The target is acylphosphatase from Hyphomicrobiales: MSTPRPVSVRLVFRGRDLGAGFAAFAAERLARYALDGRVVATGPSEVAVEAAGHPALVDMLEVGCSIGPLDAVVLDVERRDGPA

The starting antibody Fv, with heavy (HC) and light (LC) chains each numbered sequentially, is: VH: EVQLVESGGGLVQPGGSLRLSCAASGFDLYYAWIHWVRQAPGKGLEWVASIRSVLGAISYADSVKGRFTISADTSKNTAYLQMNSLRAEDTAVYYCARSVMGRFDYWGQGTLVTVSS VL: DIQMTQSPSSLSASVGDRVTITCRASQSIDDNLAWYQQKPGKAPKLLIYSADLLESGVPSRFSGSRSGTDFTLTISSLQPEDFATYYCQQNYESPVTFGQGTKVEIK

This is the structural model for those sequences.
């Protein structure tokens, strides 16, 4: 099998000072990795993202957003896998 | 704000050609899935073609394969549908739509294509 | 290809009624189903995605549910602006396919 099946996820990042800056960070990563998806909810303590694509790139999105931009503090991430 | 604006519809004879345009604004078309979905008068919705420029991904419905070509000019943030060898059954309102994870979250207003003698 | 069969083809109901529209997939599609509203002369509008998630800006009287390959759109209290045709759509596999539509008329 030369191409892994795409995966889909819903990721909820919780922490402090998230907001529009974190949402923009997540959106840029989605585009950078050519993942299908969007930021579905934006708040100062919670940002939700949906994404689909190559499983390694979805994992990279999750890790990258868990680290986040310098002005945000991510304390928790909830991941729910969707249908392949 | 996200907008999609179709143009290029009209009356054409069977065997003729038309080119539809879909001007996008409020997002970068390069990264997006863009689709053409059509609706014959009084009928339901039928997916026609899809493009995602960042992946070089293109697909067509069997009913149009070989006759229609979807393309994009990302410098103009515009997608196109070149329709050749048109048939009466291609008569429809043609919508341009964006999708996220397989569902169509934004649609244009549509452009009418009538194929008639 | 996956066929999406809607029922009923049309219905009439009064303002305030609970309205239910059903969509059946010809095979398992997991939760890969969306619902759209289309008013005459307008493009479709996304209401529900992933079977039961409400799109932003859609009134909470709309809800979706799934039982196996049967999917239901419910309008808990029908409003005059809900006069429209409703379509389901699967995105489990290519080609993307739509149900044939359900026309809801207000008495």
């Amino acid at each position: 099998m030369s191409t892994p099946r795409p995966v889909s996820v819903r990721l909820v990042f919780r922490g402090r000072d998230l907001g529009a800056g974190f949402a923009a960070f997540a959106a840029e990563r989605l585009a950078r990795y050519a993942l299908d998806g969007r930021v579905v909810a934006t708040g100062p303590s919670e940002v939700a993202v949906e994404a689909a694509g190559h499983p390694a790139l979805v994992d990279m999105l999750e890790v990258g957003c868990s680290i986040g931009p310098l002005d945000a503090v991510v304390l928790d991430v909830e991941r729910r896998d969707g249908p392949a | 704000e996200v907008q999609l604006v179709e143009s290029g519809g009209g009356l054409v004879q069977p065997g003729g050609s038309l080119r539809l345009s879909c001007a996008a604004s409020g997002f970068d078309l390069y990264y997006a899935w863009i689709h053409w979905v059509r609706q014959a008068p009084g009928k339901g919705l039928e997916w026609v073609a899809s493009i995602r420029s960042v992946l070089g991904a293109i697909s067509y419905a069997d009913s149009v394969k070989g006759r229609f070509t979807i393309s994009a000019d990302t410098s103009k943030n515009t997608a196109y549908l070149q329709m050749n060898s048109l048939r009466a059954e291609d008569t429809a309102v043609y919508y341009c739509a964006r999708s996220v994870m397989g569902r169509f979250d934004y649609w244009g207003q549509g452009t009418l294509v009538t194929v008639s003698s | 290809d996956i066929q999406m069969t809607q029922s009923p083809s049309s219905l009439s109901a009064s303002v305030g009624d609970r309205v239910t529209i059903t969509c059946r997939a010809s095979q398992s599609i997991d939760d890969n189903l969306a619902w759209y509203q289309q008013k005459p002369g307008k493009a479709p509008k996304l209401l529900i995605y992933s079977a039961d998630l409400l799109e932003s800006g859609v009134p909470s009287r709309f809800s979706g549910s799934r039982s196996g390959t049967d999917f239901t759109l419910t309008i808990s209290s029908l409003q005059p602006e809900d006069f429209a045709t409703y379509y389901c759509q699967q995105n489990y596999e290519s080609p993307v396919t739509f149900g044939q539509g359900t026309k809801v008329e207000i008495k």

However plausible they seem, all structures and binding effects here are computed, not measured.

## Design 1

What does HC Ser99Ala/Met101Phe do to the starting antibody?

Predicted binding is sharply reduced, and no reliable complex emerges. In CDR-H3, HC Ser99 only grazes target Asp36, whereas HC Met101 hydrogen-bonds to it through the backbone and packs against target Asp36, Gly37, Glu50, Ala51 and Ala52. A rigid ring may not fit where flexible methionine does.

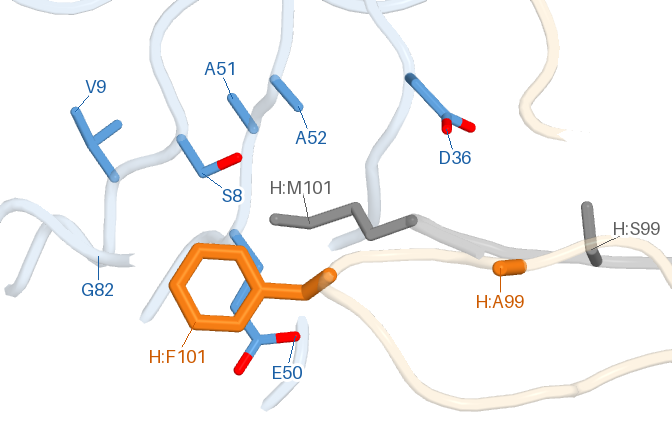
HC Ser99Ala/Met101Phe near target Asp36, Glu50 and Ala52, with old side chains gray, new ones orange and target residues blue. Throughout, dashed lines are the polar contacts of just the one model drawn; the text counts only contacts that most of the models share.

## Design 2

How does HC Ala57Asp/Met101Phe fare?

It is predicted to diminish binding greatly, again leaving the pose uncertain. HC Ala57, in CDR-H2, has no steady contact to lose, so suspicion falls on the shared phenylalanine.

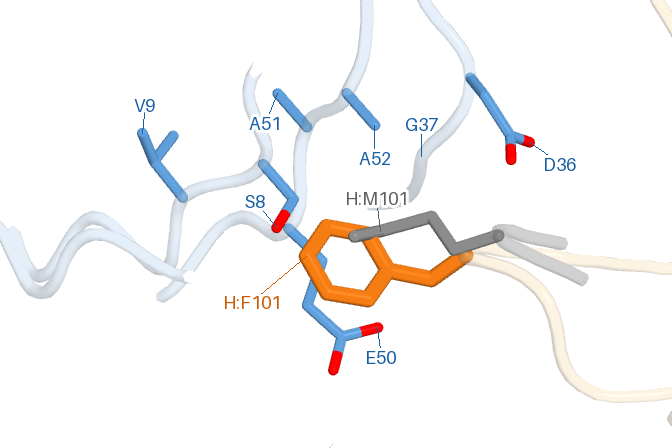
HC Met101Phe beside target Asp36, Gly37 and Ala51.

## Design 3

What happens with HC Met101Phe/Arg103Tyr?

Predicted binding falls steeply, with no dependable pose. HC Arg103 lies near the like-charged target Arg38 but forms a salt bridge with target Glu50. Tyrosine cannot keep that bridge, which may compound the crowding at HC 101.

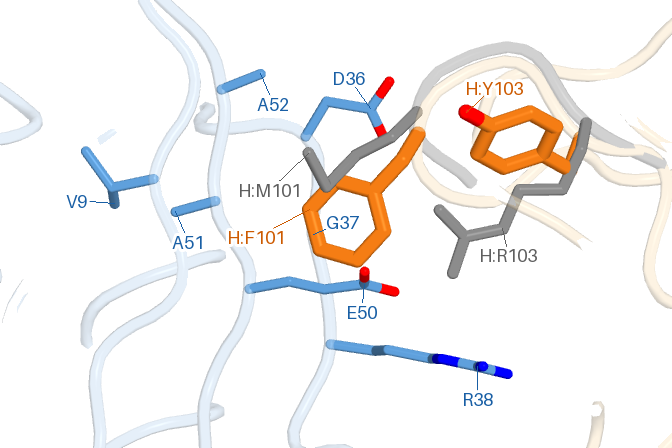
HC Met101Phe/Arg103Tyr overlaid on the baseline pose near target Asp36, Arg38 and Glu50.

## Design 4

What is the effect of LC Ser50Phe/Leu53Thr?

Predicted binding is improved. Neither original CDR-L2 residue touches the target steadily, and nor does LC Thr53, but LC Phe50 packs against target Pro83, as aromatic rings often do with proline. LC Asp31 also reaches Pro83, while LC Asp30 hydrogen-bonds to the target's Ala84 backbone and LC Tyr49 to its Glu50. Broader light-chain contact probably explains the gain, and this pair becomes the baseline.

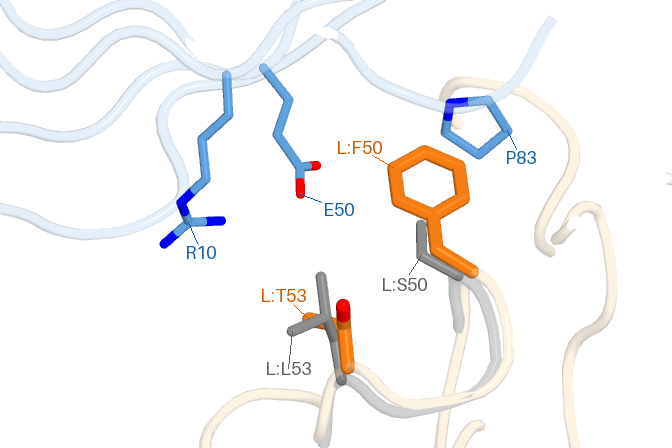
LC Ser50Phe/Leu53Thr with target Arg10, Glu50 and Pro83.

## Design 5

How does HC Met101Phe with LC Phe50Ser compare?

Predicted binding is greatly reduced, and the antibody cannot be placed reliably. The ring that meets target Pro83 is gone, but the starting antibody docks with LC Ser50, so HC Phe101 is the likelier obstacle.

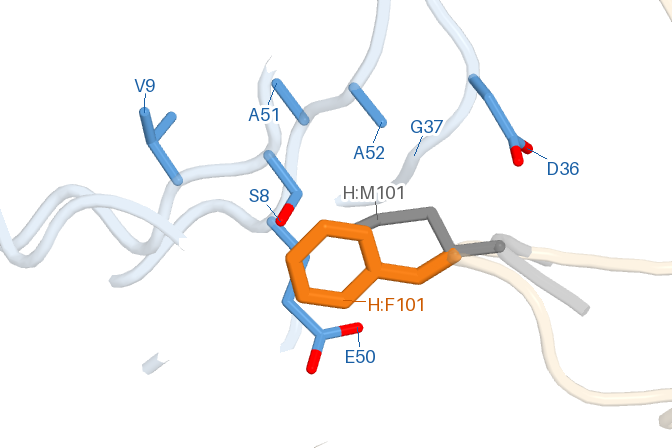
HC Met101Phe near target Asp36, Glu50 and Ala52.

## Design 6

What follows from HC Met101Tyr/Arg103Tyr?

The pair is predicted to diminish binding severely and yields no trustworthy pose. Tyrosine brings another ring to methionine's snug site by target Ala51 and Ala52, while the HC Arg103 bridge to target Glu50 is removed. Either could be responsible.

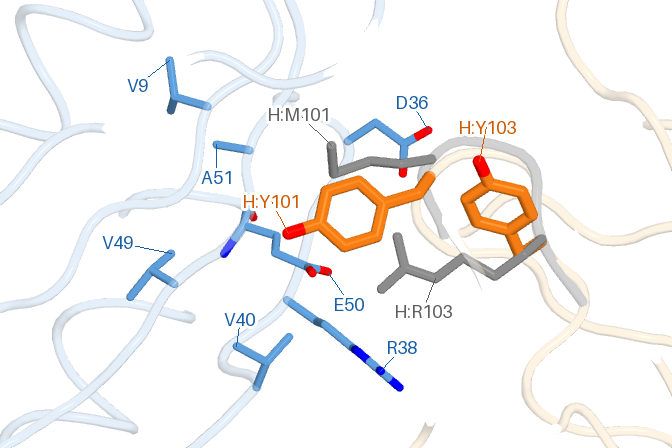
HC Met101Tyr/Arg103Tyr overlaid on the baseline pose near target Asp36, Arg38 and Glu50.

## Design 7

What about HC Val100Tyr/Met101Lys with LC Asp31Val?

Predicted binding drops heavily, with no settled complex. In the baseline, HC Val100 rests on target Gly37 and Arg38, and LC Asp31 on target Pro83. Tyrosine may be too large there, and lysine may bury a charge in methionine's site, but the three effects cannot be separated.

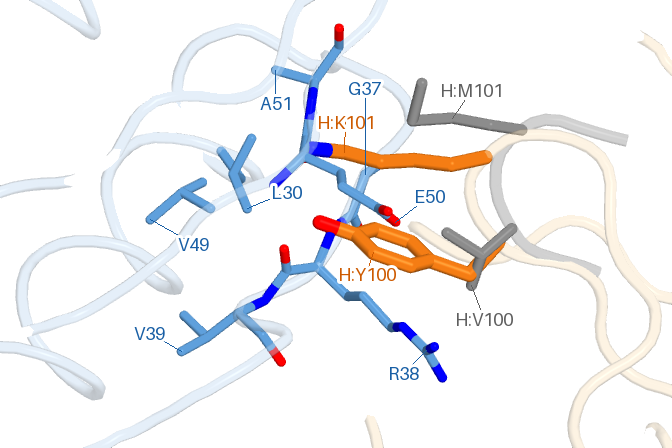
HC Val100Tyr/Met101Lys overlaid on the baseline pose near target Gly37, Arg38 and Glu50.

## Design 8

How does HC Tyr31Phe/Leu55Pro with LC Phe50Leu perform?

Predicted binding is much reduced. HC Phe31 keeps tyrosine's contact with target Ala31, and LC Leu50 still meets target Pro83. HC Pro55 packs on target Ala34, which leucine only brushes, while HC Val54 loses that contact. These modest shifts do not explain so large a drop.

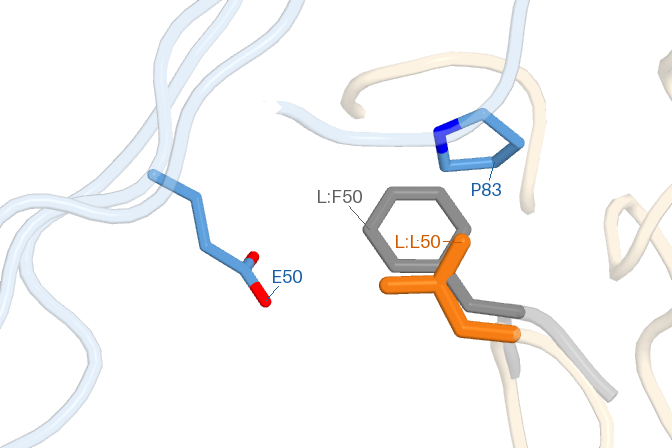
LC Phe50Leu beside target Glu50 and Pro83.

## Design 9

What results from HC Tyr31Asn with LC Asn32Arg/Tyr49Arg?

The combination is predicted to boost binding. HC Asn31 still touches target Ala31. In CDR-L1, where LC Asn32 skims target Pro83 and Ala84, the longer arginine packs on Pro83 and hydrogen-bonds to its backbone and to target Ser8. In the framework, LC Arg49 turns tyrosine's hydrogen bond with target Glu50 into a salt bridge and packs on target Val40, despite the nearby positive target Arg38.

LC Phe50 now lies against target Arg10 and Glu50, and LC Thr53 hydrogen-bonds to that arginine. The new contacts apparently outweigh those lost from LC Asp30 to target Pro83 and Ala84, and from HC Met101 to target Gly37. All three changes enter the baseline.

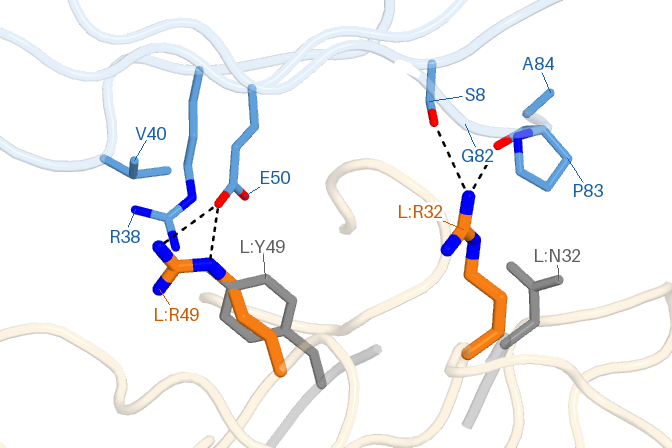
LC Asn32Arg/Tyr49Arg with target Ser8, Arg38, Glu50 and Pro83.

## Design 10

What does HC Arg98Lys/Val100Pro do?

Predicted binding is strongly reduced, and the pose becomes uncertain. Lysine keeps the positive charge that HC Arg98 holds near target Arg38. Proline replaces the valine packed on target Gly37 and Arg38 and may distort CDR-H3, though neither change is tested alone.

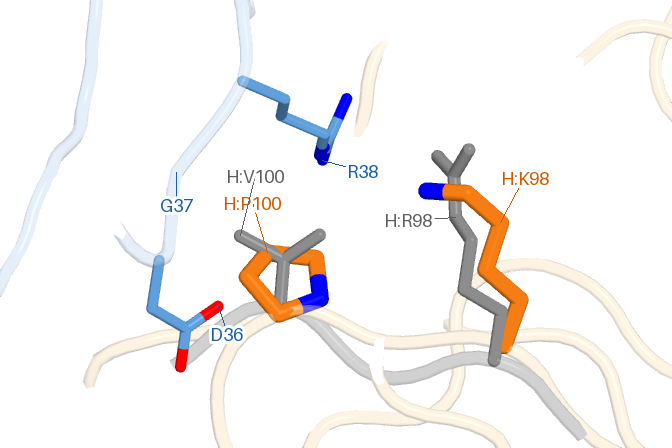
HC Arg98Lys/Val100Pro overlaid on the baseline pose near target Asp36, Gly37 and Arg38.

## Design 11

How does HC Arg103Lys with LC Phe50Asp turn out?

It is predicted to diminish binding substantially. HC Lys103 keeps the charge but loses the bridge to target Glu50. LC Asp50 gives up the ring's packing on target Arg10 and Glu50 and probably repels that glutamate. The salt bridge from HC Asp105 to target Arg38 also disappears, and new packing elsewhere, such as LC Tyr92 on target Pro83, evidently cannot compensate.

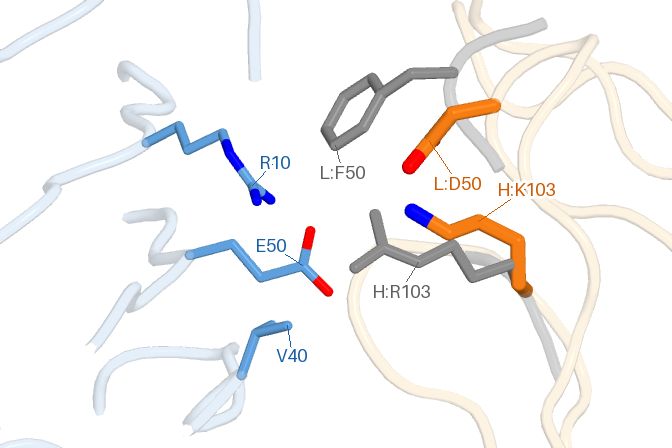
LC Phe50Asp and HC Arg103Lys near target Arg10, Val40 and Glu50.

## Design 12

What is the outcome of LC Asp30Asn/Arg32Asn?

Predicted binding is reduced by a wide margin. LC 30 loses only a faint touch on target Pro83, but LC Asn32 appears too short for arginine's hydrogen bonds to target Ser8 and the Pro83 backbone. HC Arg103 also loses its bridge to target Glu50, suggesting that the disturbance spreads.

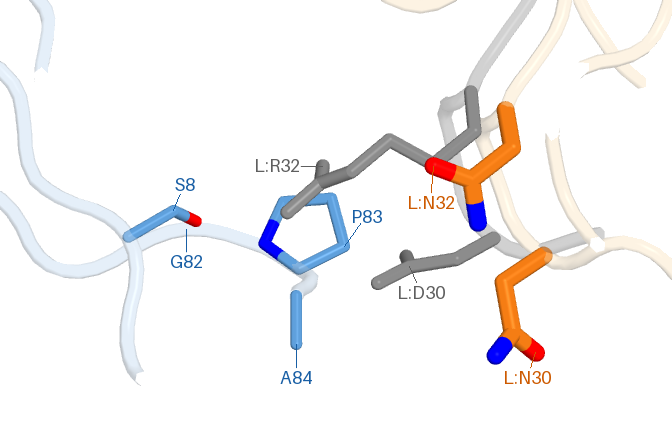
LC Asp30Asn/Arg32Asn near target Ser8, Pro83 and Ala84.

## Design 13

What happens with HC Arg103Pro/Asp105Trp?

Predicted binding declines drastically, without a credible pose. Two salt bridges become impossible: HC Arg103 with target Glu50, and HC Asp105 with target Arg38. Proline's rigidity and tryptophan's bulk may also disrupt CDR-H3.

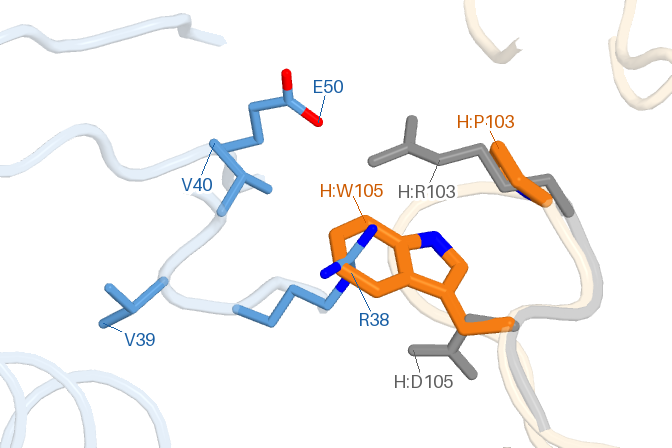
HC Arg103Pro/Asp105Trp overlaid on the baseline pose near target Arg38 and Glu50.

## Design 14

How does HC Ala57Asp/Met101Ile compare with the baseline?

Predicted binding is improved. HC Asp57, like alanine, makes no steady contact. HC Ile101 preserves the backbone hydrogen bond to target Asp36 and the packing on target Asp36, Glu50, Ala51 and Ala52. HC Trp33 now meets Asp36, and LC Asp30 packs on target Pro83 again. Branched isoleucine may fill the site with less flexibility than methionine, though its contribution is not isolated. Both changes join the baseline.

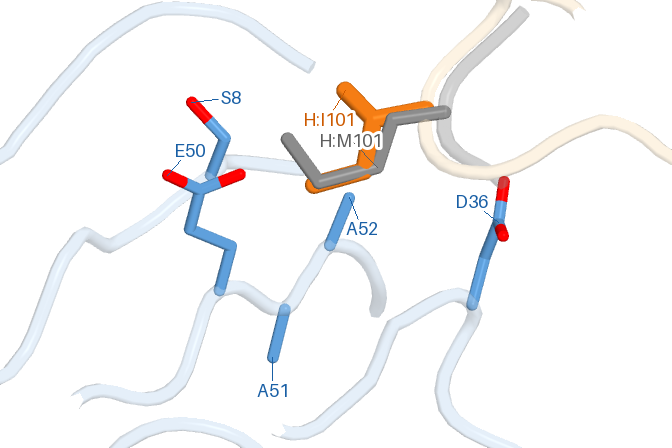
HC Met101Ile against target Asp36, Glu50, Ala51 and Ala52.

## Design 15

What comes of HC Arg98Ser with LC Thr53Arg?

Together they are predicted to diminish binding greatly. HC Ser98 removes a like charge near target Arg38, but LC Arg53 trades a light touch on target Arg10 for a probably repulsive approach to target Arg80. Packing is also lost between HC Ile101 and target Asp36, LC Arg49 and target Val40, and LC Phe50 and target Arg10.

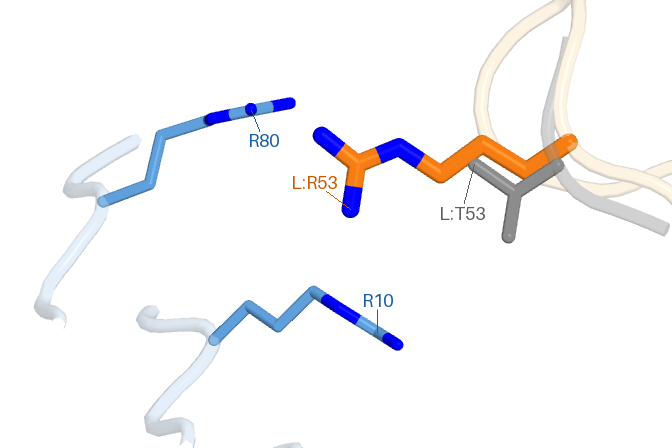
LC Thr53Arg near target Arg10 and Arg80.

## Design 16

What is the effect of HC Ile101Val with LC Arg32Ser?

Predicted binding is reduced. Valine, one carbon shorter, keeps the backbone hydrogen bond to target Asp36 but no longer packs against it. LC Ser32 only grazes target Pro83, losing arginine's hydrogen bonds to target Ser8 and the Pro83 and Ala84 backbone. HC Arg52 gains contact with target Asp36, and LC Tyr92 replaces LC Asp30 on Pro83, but this seems insufficient.

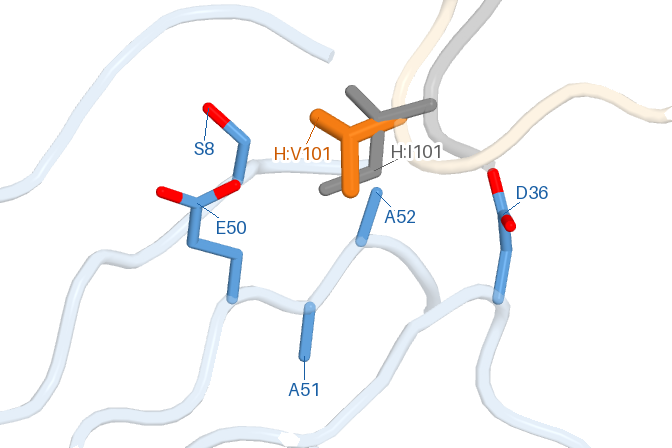
HC Ile101Val near target Asp36, Glu50 and Ala52.

## What the target wants

Design 14 is the best overall, with predicted binding greatly improved over the start. It carries HC Tyr31Asn/Ala57Asp/Met101Ile and LC Asn32Arg/Tyr49Arg/Ser50Phe/Leu53Thr.

Its sequence is: VH: EVQLVESGGGLVQPGGSLRLSCAASGFDLYNAWIHWVRQAPGKGLEWVASIRSVLGDISYADSVKGRFTISADTSKNTAYLQMNSLRAEDTAVYYCARSVIGRFDYWGQGTLVTVSS VL: DIQMTQSPSSLSASVGDRVTITCRASQSIDDRLAWYQQKPGKAPKLLIRFADTLESGVPSRFSGSRSGTDFTLTISSLQPEDFATYYCQQNYESPVTFGQGTKVEIK

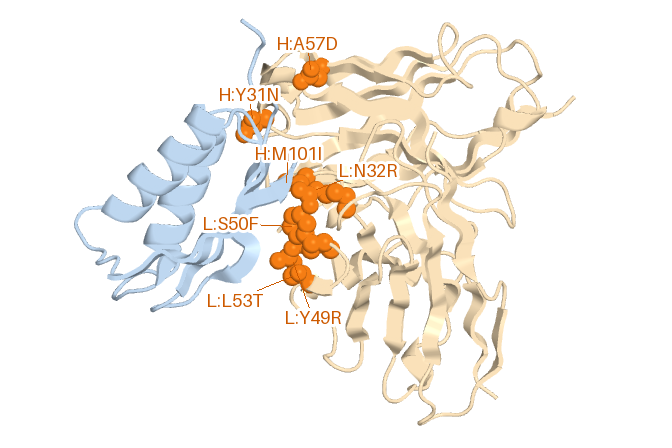
The final complex, with the target pale blue, the antibody pale orange and changed side chains as orange spheres.

Because changes come in groups, individual preferences are inferred. The predictions favor a medium-sized, nonaromatic hydrophobic residue at HC 101, with isoleucine in the best design, lying against target Asp36 and Glu50 through Ala52. Beside it, HC Val100 covers target Gly37 and Arg38, while HC Arg52, Val54 and Leu55 hold the target loop around Ala34.

They also favor paired charges: arginines at HC 103 and LC 49 for target Glu50, and acidic HC Asp105 and LC Glu55 for target Arg38. LC 32 suits a long hydrogen-bond donor, arginine, reaching target Ser8 and the Pro83–Ala84 backbone. LC 50 suits an aromatic ring over target Arg10 and Glu50.

The predictions argue against rings or lysine at HC 101, proline in CDR-H3, replacing HC Arg103, shortening LC Arg32, a negative charge at LC 50 and a positive one at LC 53.